Engineer: How does an antibody cover a patch of leucines and alanines while accommodating the lysines and glutamates around it? That is the problem at this largely helical site on a Rap1a immunity protein domain-containing protein from Sphingomonadales.

The target is: MRFVFIGSVLLATTAPAAAAPGDMDVQTFLAKAEKLEKKGALALLSSDLKVLKREAEGAAKTYRTRIVADQEAGRQPHSCPPKGKQAMTSDELLGHLRSYPAAKRPSVSMKTAFADLMQKRFPCS

The starting Fv is: VH: QITLKESGPTLVKPTQTLTLTCTVSGFSLTEDDVNWIRQPPGKALEWLGMISYNGEKIYNAAFMSRLTITKDNSKNQVVLTMNNMDPVDTATYYCARLKFVRLFKFKMYWGQGTLVTVSS VL: DIQMTQSPSSLSASVGDRVTITCKASQDVSTFFAWYQQKPGKAPKLLIYDATSRDTGVPDRFSGSGYGTDFTFTISSLQPEDIATYFCQQLHSAPMTFGQGTKLEIK

The two are predicted to dock like this:
């Protein structure tokens, strides 16, 4: 983060907000995931594995927080997952991400993609 | 059938070098990683290090000054060499396959182990 | 190094009982986490990988839960063949580390 001075006027650039887990776009996520899959077990050494795991977990946490908040406020939630643990495999997540047309993937965040998947799997009513 | 089998001496004198061989079958050393883990009697398992499918090695820092892991893909063998053995190094030594299943999913499968006793 | 603290160190239970073992990581390990069974004189056997997934052929009475730092292993209805020592492991960071183990005995 840097402040920039121009002439006799102080111009402060706002510090960019740090990207939150789940803000990565689908295209970037898929590109990194494919690279890791080619590495096999060496992927364990890659920081990208942990980054992608945090992105997926951040998207899931953000969505759970949204659903809980809507339920506590008496609003109909975005989707209606069953109570208890619902396993979501990496194959299911990646398949959903790949279902976006290639031209659209750079504009879809992991948060949006996860919410879309949850609504597809667990529609209300 | 996937197997890993540890072989080598069961008795080593202090200061000597231990050499253990892990012979694998049912998978290729060009595809999966092999780890070495030990368990001192009555104590927790200790990860020693690994050699990857492409030959890259990672050692536990606590052992790396005395530890070498090598492999021969054509013989299906992974070799652990550990210098300057001490009675505290008495343990059951295991080799274990680390398999990448899918993104975020890793499985470890173990050999039967071999007890190595370090004493005079 | 990430320390794995497992409890209890030993446990005695009757056939049919629900058994619970816990494991706490000193740092966040996400779901890079596994549970193993080891019978005397045998290799450790993978039961649960990715914190919650049963390995092929593992009976459904075995389950795992948790993420981050707090993990739980459960046997829903203890069977006589479940006498063993059970270990947790983190695979998040090198060196990979293990819990001290829980020795399970049948009354």
């Amino acid at each position: 983060m840097r402040f920039v001075f121009i002439g006799s006027v102080l111009l402060a650039t706002t510090a960019p907000a740090a990207a939150a887990p789940g803000d990565m776009d689908v295209q970037t996520f898929l590109a990194k995931a494919e690279k890791l899959e080619k590495k096999g077990a060496l992927a364990l050494l890659s920081s990208d594995l942990k980054v992608l795991k945090r992105e997926a977990e951040g998207a899931a946490k953000t969505y759970r927080t949204r659903i809980v908040a809507d339920q506590e406020a008496g609003r109909q939630p975005h989707s209606c997952p069953p109570k208890g643990k619902q396993a979501m495999t990496s194959d299911e997540l990646l398949g959903h991400l790949r279902s976006y047309p290639a031209a659209k993937r750079p504009s879809v965040s992991m948060k949006t993609a996860f919410a879309d998947l949850m609504q597809k799997r667990f529609p209300c009513s | 059938q996937i197997t890993l089998k540890e072989s080598g001496p069961t008795l080593v004198k202090p200061t000597q070098t231990l050499t253990l061989t892990c012979t694998v079958s049912g998978f290729s050393l060009t595809e999966d990683d092999v780890n070495w883990i030990r368990q001192p009697p009555g104590k927790a398992l200790e990860w020693l290090g690994m050699i990857s499918y492409n030959g890259e090695k990672i050692y536990n820092a606590a052992f790396m000054s005395r530890l070498t892991i090598t492999k021969d893909n054509s013989k299906n063998q992974v070799v652990l060499t550990m210098n300057n053995m001490d009675p505290v190094d008495t343990a059951t030594y295991y080799c274990a396959r680390l398999k990448f299943v899918r993104l975020f999913k890793f499985k470890m499968y173990w050999g039967q182990g071999t007890l190595v006793t370090v004493s005079s | 190094d990430i320390q794995m603290t497992q409890s209890p160190s030993s446990l005695s239970a009757s056939v049919g009982d629900r058994v619970t073992i816990t494991c706490k990581a000193s740092q966040d390990v996400s779901t890079f986490f596994a549970w193993y069974q080891q019978k005397p004189g045998k290799a450790p056997k993978l039961l649960i990988y990715d914190a919650t997934s049963r390995d092929t052929g593992v009976p459904d009475r075995f389950s795992g839960s948790g993420y981050g730092t707090d993990f739980t292993f459960t046997i829903s209805s203890l069977q006589p063949e479940d006498i063993a020592t059970y270990f947790c492991q983190q695979l998040h960071s090198a060196p990979m580390t293990f819990g001290q183990g829980t020795k399970l005995e049948i009354k």

Analyst: The structures and outcomes here all come from computation, not measurement. Numbering is sequential along each chain. Antibody residues are marked heavy or light; the rest belong to the target.

Engineer: Should heavy F100E be considered a downgrade from the start?

Analyst: Yes, a large predicted downgrade. In CDR-H3, the phenylalanine rests against target E37, G40 and A41. The variant cannot be placed reliably, so repulsion between the new glutamate and E37 is only an inference.

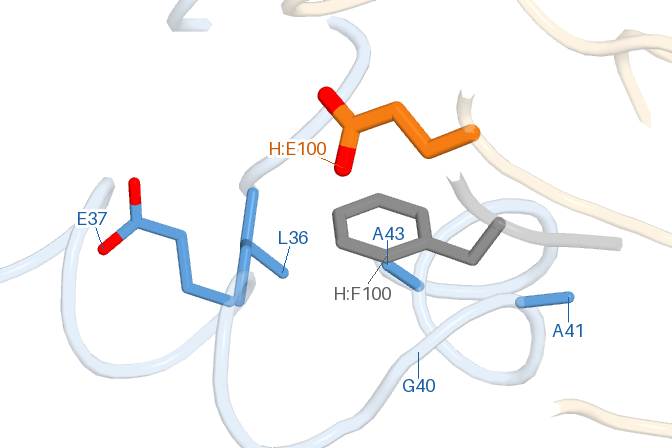
Heavy F100E, with the old side chain gray, the new one orange, and target residues including E37, G40 and A41 blue. Here and below, any dashes link polar atoms that lie close in one sampled model; the text counts only contacts that most of the models share.

Engineer: After heavy R102E + light M96F, does the antibody bind more or less avidly?

Analyst: Far more avidly, by prediction. Heavy 102 trades a salt bridge with target D91 for contact with T89 and hydrogen bonds to S90, including its backbone. In CDR-L3, light F96 lies against target L44, which methionine only grazes. Either replacement could account for the gain. Both enter the parent sequence, the best design so far and the basis for the next trial.

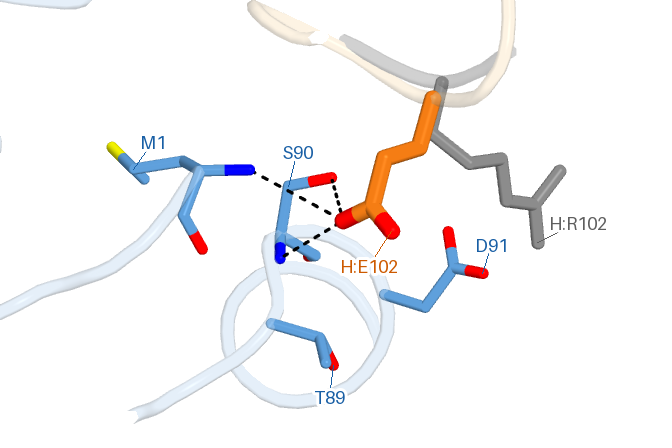
Heavy R102E beside target T89, S90 and D91.

Engineer: Is heavy F106H favourable or unfavourable for binding?

Analyst: Strongly unfavourable, as modelled. This CDR-H3 phenylalanine spans target A41, L44 and L49, whereas histidine keeps only L44, and neighbouring contacts rearrange. A smaller, polar ring probably covers this hydrophobic patch poorly.

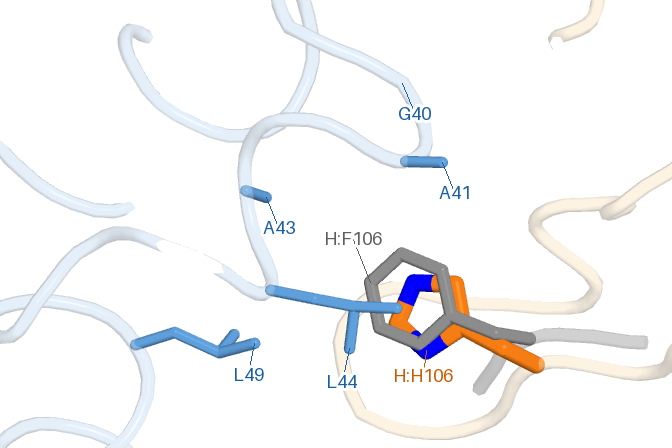
Heavy F106H with target A41, L44 and L49.

Engineer: Suppose heavy D33A is present. Is this a poorer binder?

Analyst: No, a better one is predicted, and it becomes the parent sequence. The CDR-H1 alanine makes less contact with target A41 than aspartate does, but heavy M50 now meets L45 and heavy E56 meets L42. Removing a charge beside nonpolar surface may lower the cost of shedding water.

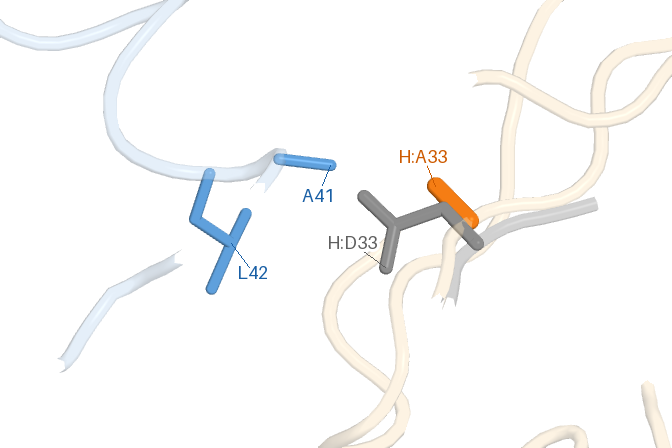
Heavy D33A near target A41 and L42.

Engineer: Does heavy E56I + light F32Y count as a downgrade?

Analyst: Yes, a computed downgrade. Heavy 56, in CDR-H2, still touches target L42, and light 32, in CDR-L1, still touches L44, L49, K50 and K53. These contacts neither explain the loss nor single out a replacement.

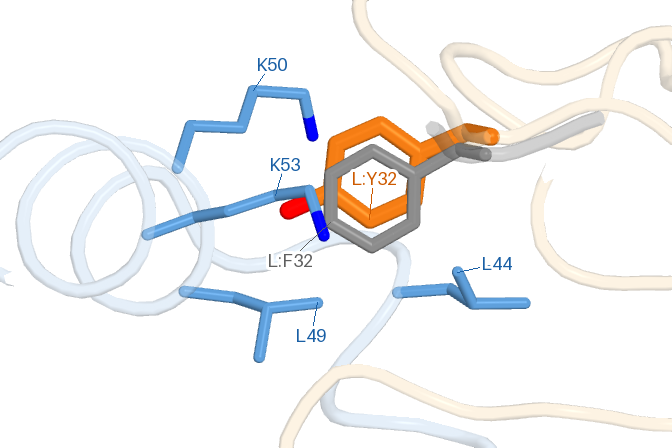
Light F32Y among target L44, L49, K50 and K53.

Engineer: With heavy F100Y, is binding more or less avid?

Analyst: Apparently neither; predicted binding is about the same, so the parent sequence stays. Tyrosine keeps target G40 and loses E37, suggesting that contact with E37 is dispensable.

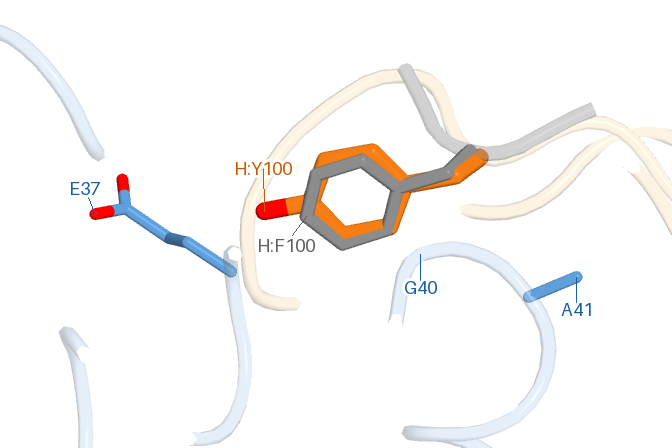
Heavy F100Y beside target E37, G40 and A41.

Engineer: State whether heavy N54M + heavy E102L is favourable or unfavourable.

Analyst: Unfavourable, in the prediction. Heavy 54, in CDR-H2, loses a glancing contact with target L42. Heavy L102 touches T89 and D91, but its side chain cannot make glutamate's hydrogen bonds to S90. That is a plausible cause, though the trial does not isolate it.

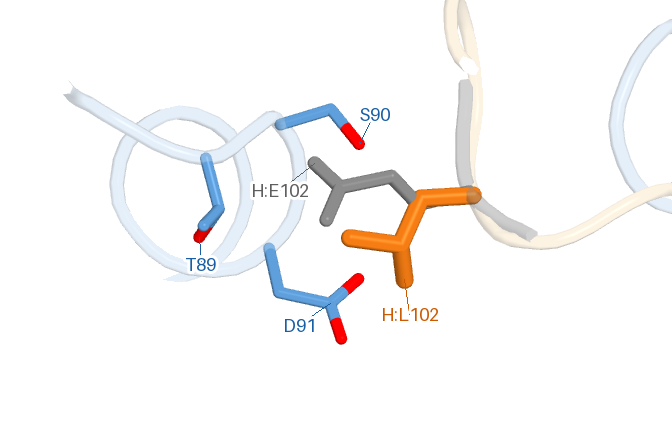
Heavy E102L with target T89, S90 and D91.

Engineer: Would light F32S make a poorer binder?

Analyst: Yes, a poorer one is expected. The ring covers target L44, L49, K50 and K53, while serine offers only a hydrogen bond to K53. Light S93 gains another to K50, but these bonds apparently cannot replace broad nonpolar packing.

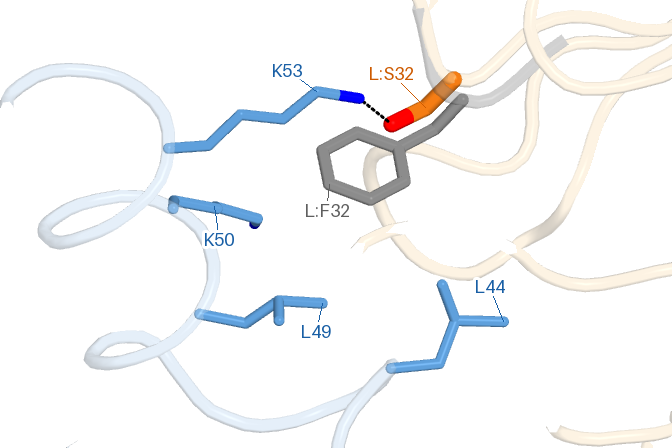
Light F32S near target L44, L49, K50 and K53.

Engineer: On the current parent sequence, is heavy F100E a downgrade?

Analyst: Yes, again a large one by prediction. Glutamate touches target G40 but loses E37, while heavy L103 leaves L49 and light L91 leaves L44. Since tyrosine gives up E37 harmlessly, negative charge is the likelier problem.

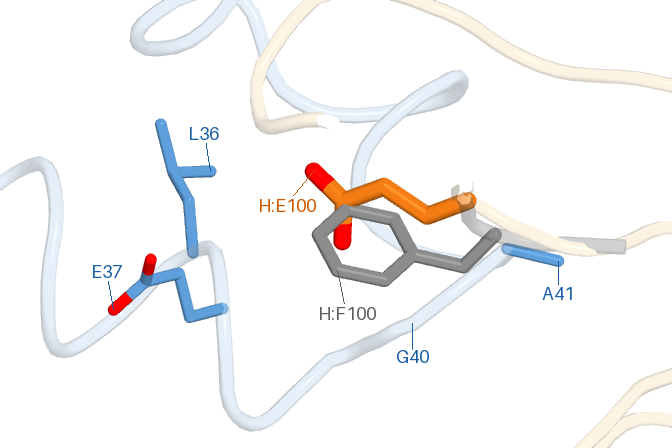
Heavy F100E with target L36, E37, G40 and A41.

Engineer: Does heavy N54S make the antibody bind more or less avidly?

Analyst: Neither, it seems; modelled binding looks unchanged, and the replacement is not kept. Asparagine only brushes target L42 and serine has no steady contact, so there is probably little to lose.

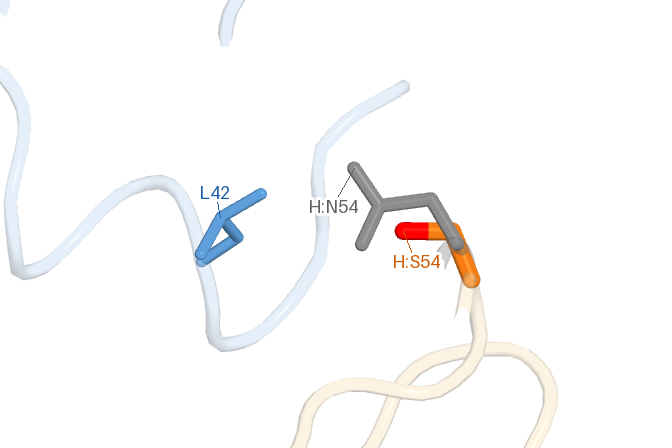
Heavy N54S near target L42.

Engineer: Is heavy L103V favourable or unfavourable?

Analyst: Very unfavourable for predicted binding. This CDR-H3 leucine reaches target A33, L36 and L49, and its backbone hydrogen-bonds to S90. Valine loses all of these and touches E37 instead. It is also hydrophobic, but being shorter and branched near the backbone, it probably cannot seat the loop in the same way.

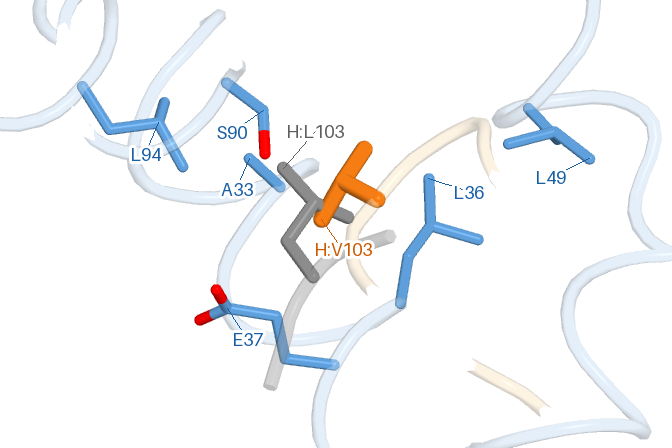
Heavy L103V among target A33, L36, E37, L49 and S90.

Engineer: Suppose the antibody carries heavy E102Y + light F32Q. Is it a poorer binder?

Analyst: Yes, a far poorer one is predicted. No dependable bound structure emerges, so the new contacts are unknown. The pair may disrupt both the hydrogen bonds to target S90 and the ring packing around L44 and L49, but their shares cannot be separated.

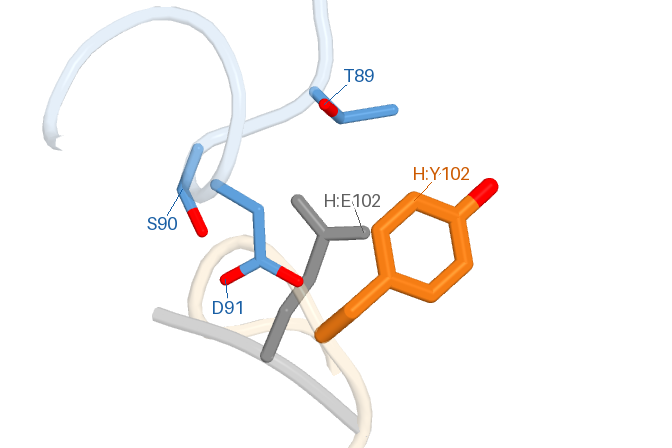
Heavy E102Y, overlaid on the parent sequence's pose, beside target T89, S90 and D91.

Engineer: Should we regard heavy L98H as a downgrade?

Analyst: Yes, as computed. The CDR-H3 leucine touches target A41 and L44. Histidine keeps only L44, and light F32 and light L91 both lose contact with that residue. A polar ring may unsettle the hydrophobic cluster that the two chains share.

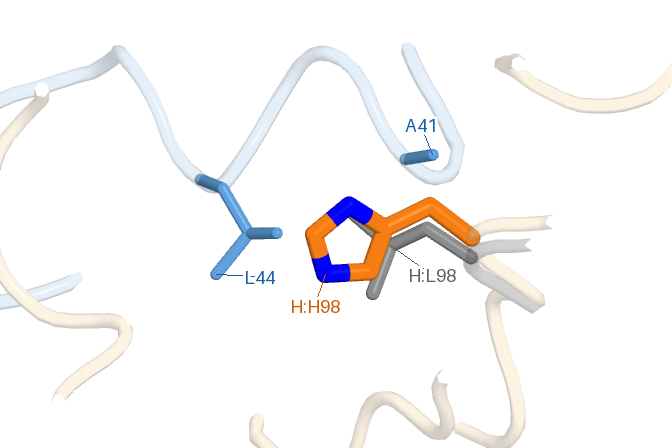
Heavy L98H beside target A41 and L44.

Engineer: After heavy F100Q, is the target bound more or less avidly?

Analyst: More avidly, the prediction suggests, and the replacement joins the parent sequence. Glutamine stays against target G40 and adds a hydrogen bond to its backbone. Contact with E37 goes, as do those of heavy M50 with L45 and heavy L103 with L49. Glutamine is shaped like glutamate but is neutral and can donate hydrogen bonds, which may explain their opposite outcomes.

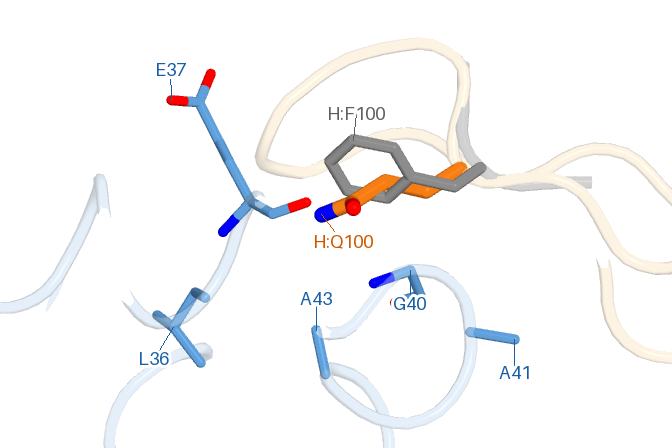
Heavy F100Q with target E37, G40 and A41.

Engineer: Which design is best overall?

Analyst: The one with heavy D33A + heavy F100Q + heavy R102E + light M96F. Its interface is confidently modelled, and its predicted binding is far better than the start's.

Its sequence is: VH: QITLKESGPTLVKPTQTLTLTCTVSGFSLTEDAVNWIRQPPGKALEWLGMISYNGEKIYNAAFMSRLTITKDNSKNQVVLTMNNMDPVDTATYYCARLKQVELFKFKMYWGQGTLVTVSS VL: DIQMTQSPSSLSASVGDRVTITCKASQDVSTFFAWYQQKPGKAPKLLIYDATSRDTGVPDRFSGSGYGTDFTFTISSLQPEDIATYFCQQLHSAPFTFGQGTKLEIK

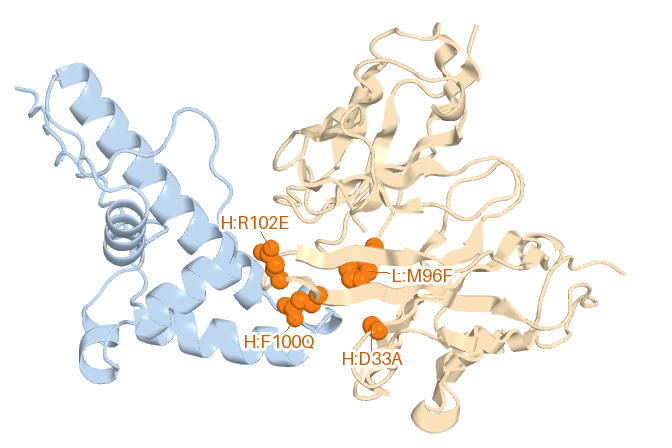
The whole final complex, with the target pale blue, the antibody pale orange and side chains that differ from the start as orange spheres.

Engineer: What does this target want from a binder?

Analyst: The predictions favour a hydrophobic core: phenylalanines at heavy 106 and light 32 over target L44 and L49, leucine at heavy 98 by A41, and leucine at heavy 103 reaching A33 and L36. Around it, they favour small, uncharged alanine at heavy 33 and glutamine at heavy 100 for the backbone of G40. Heavy E102, bonding to S90, and light F96, against L44, are supported only as a pair. Heavy 54 tolerates serine. The predictions argue against negative charge at heavy 100, shortening heavy 103 to valine, and polar replacements in the core.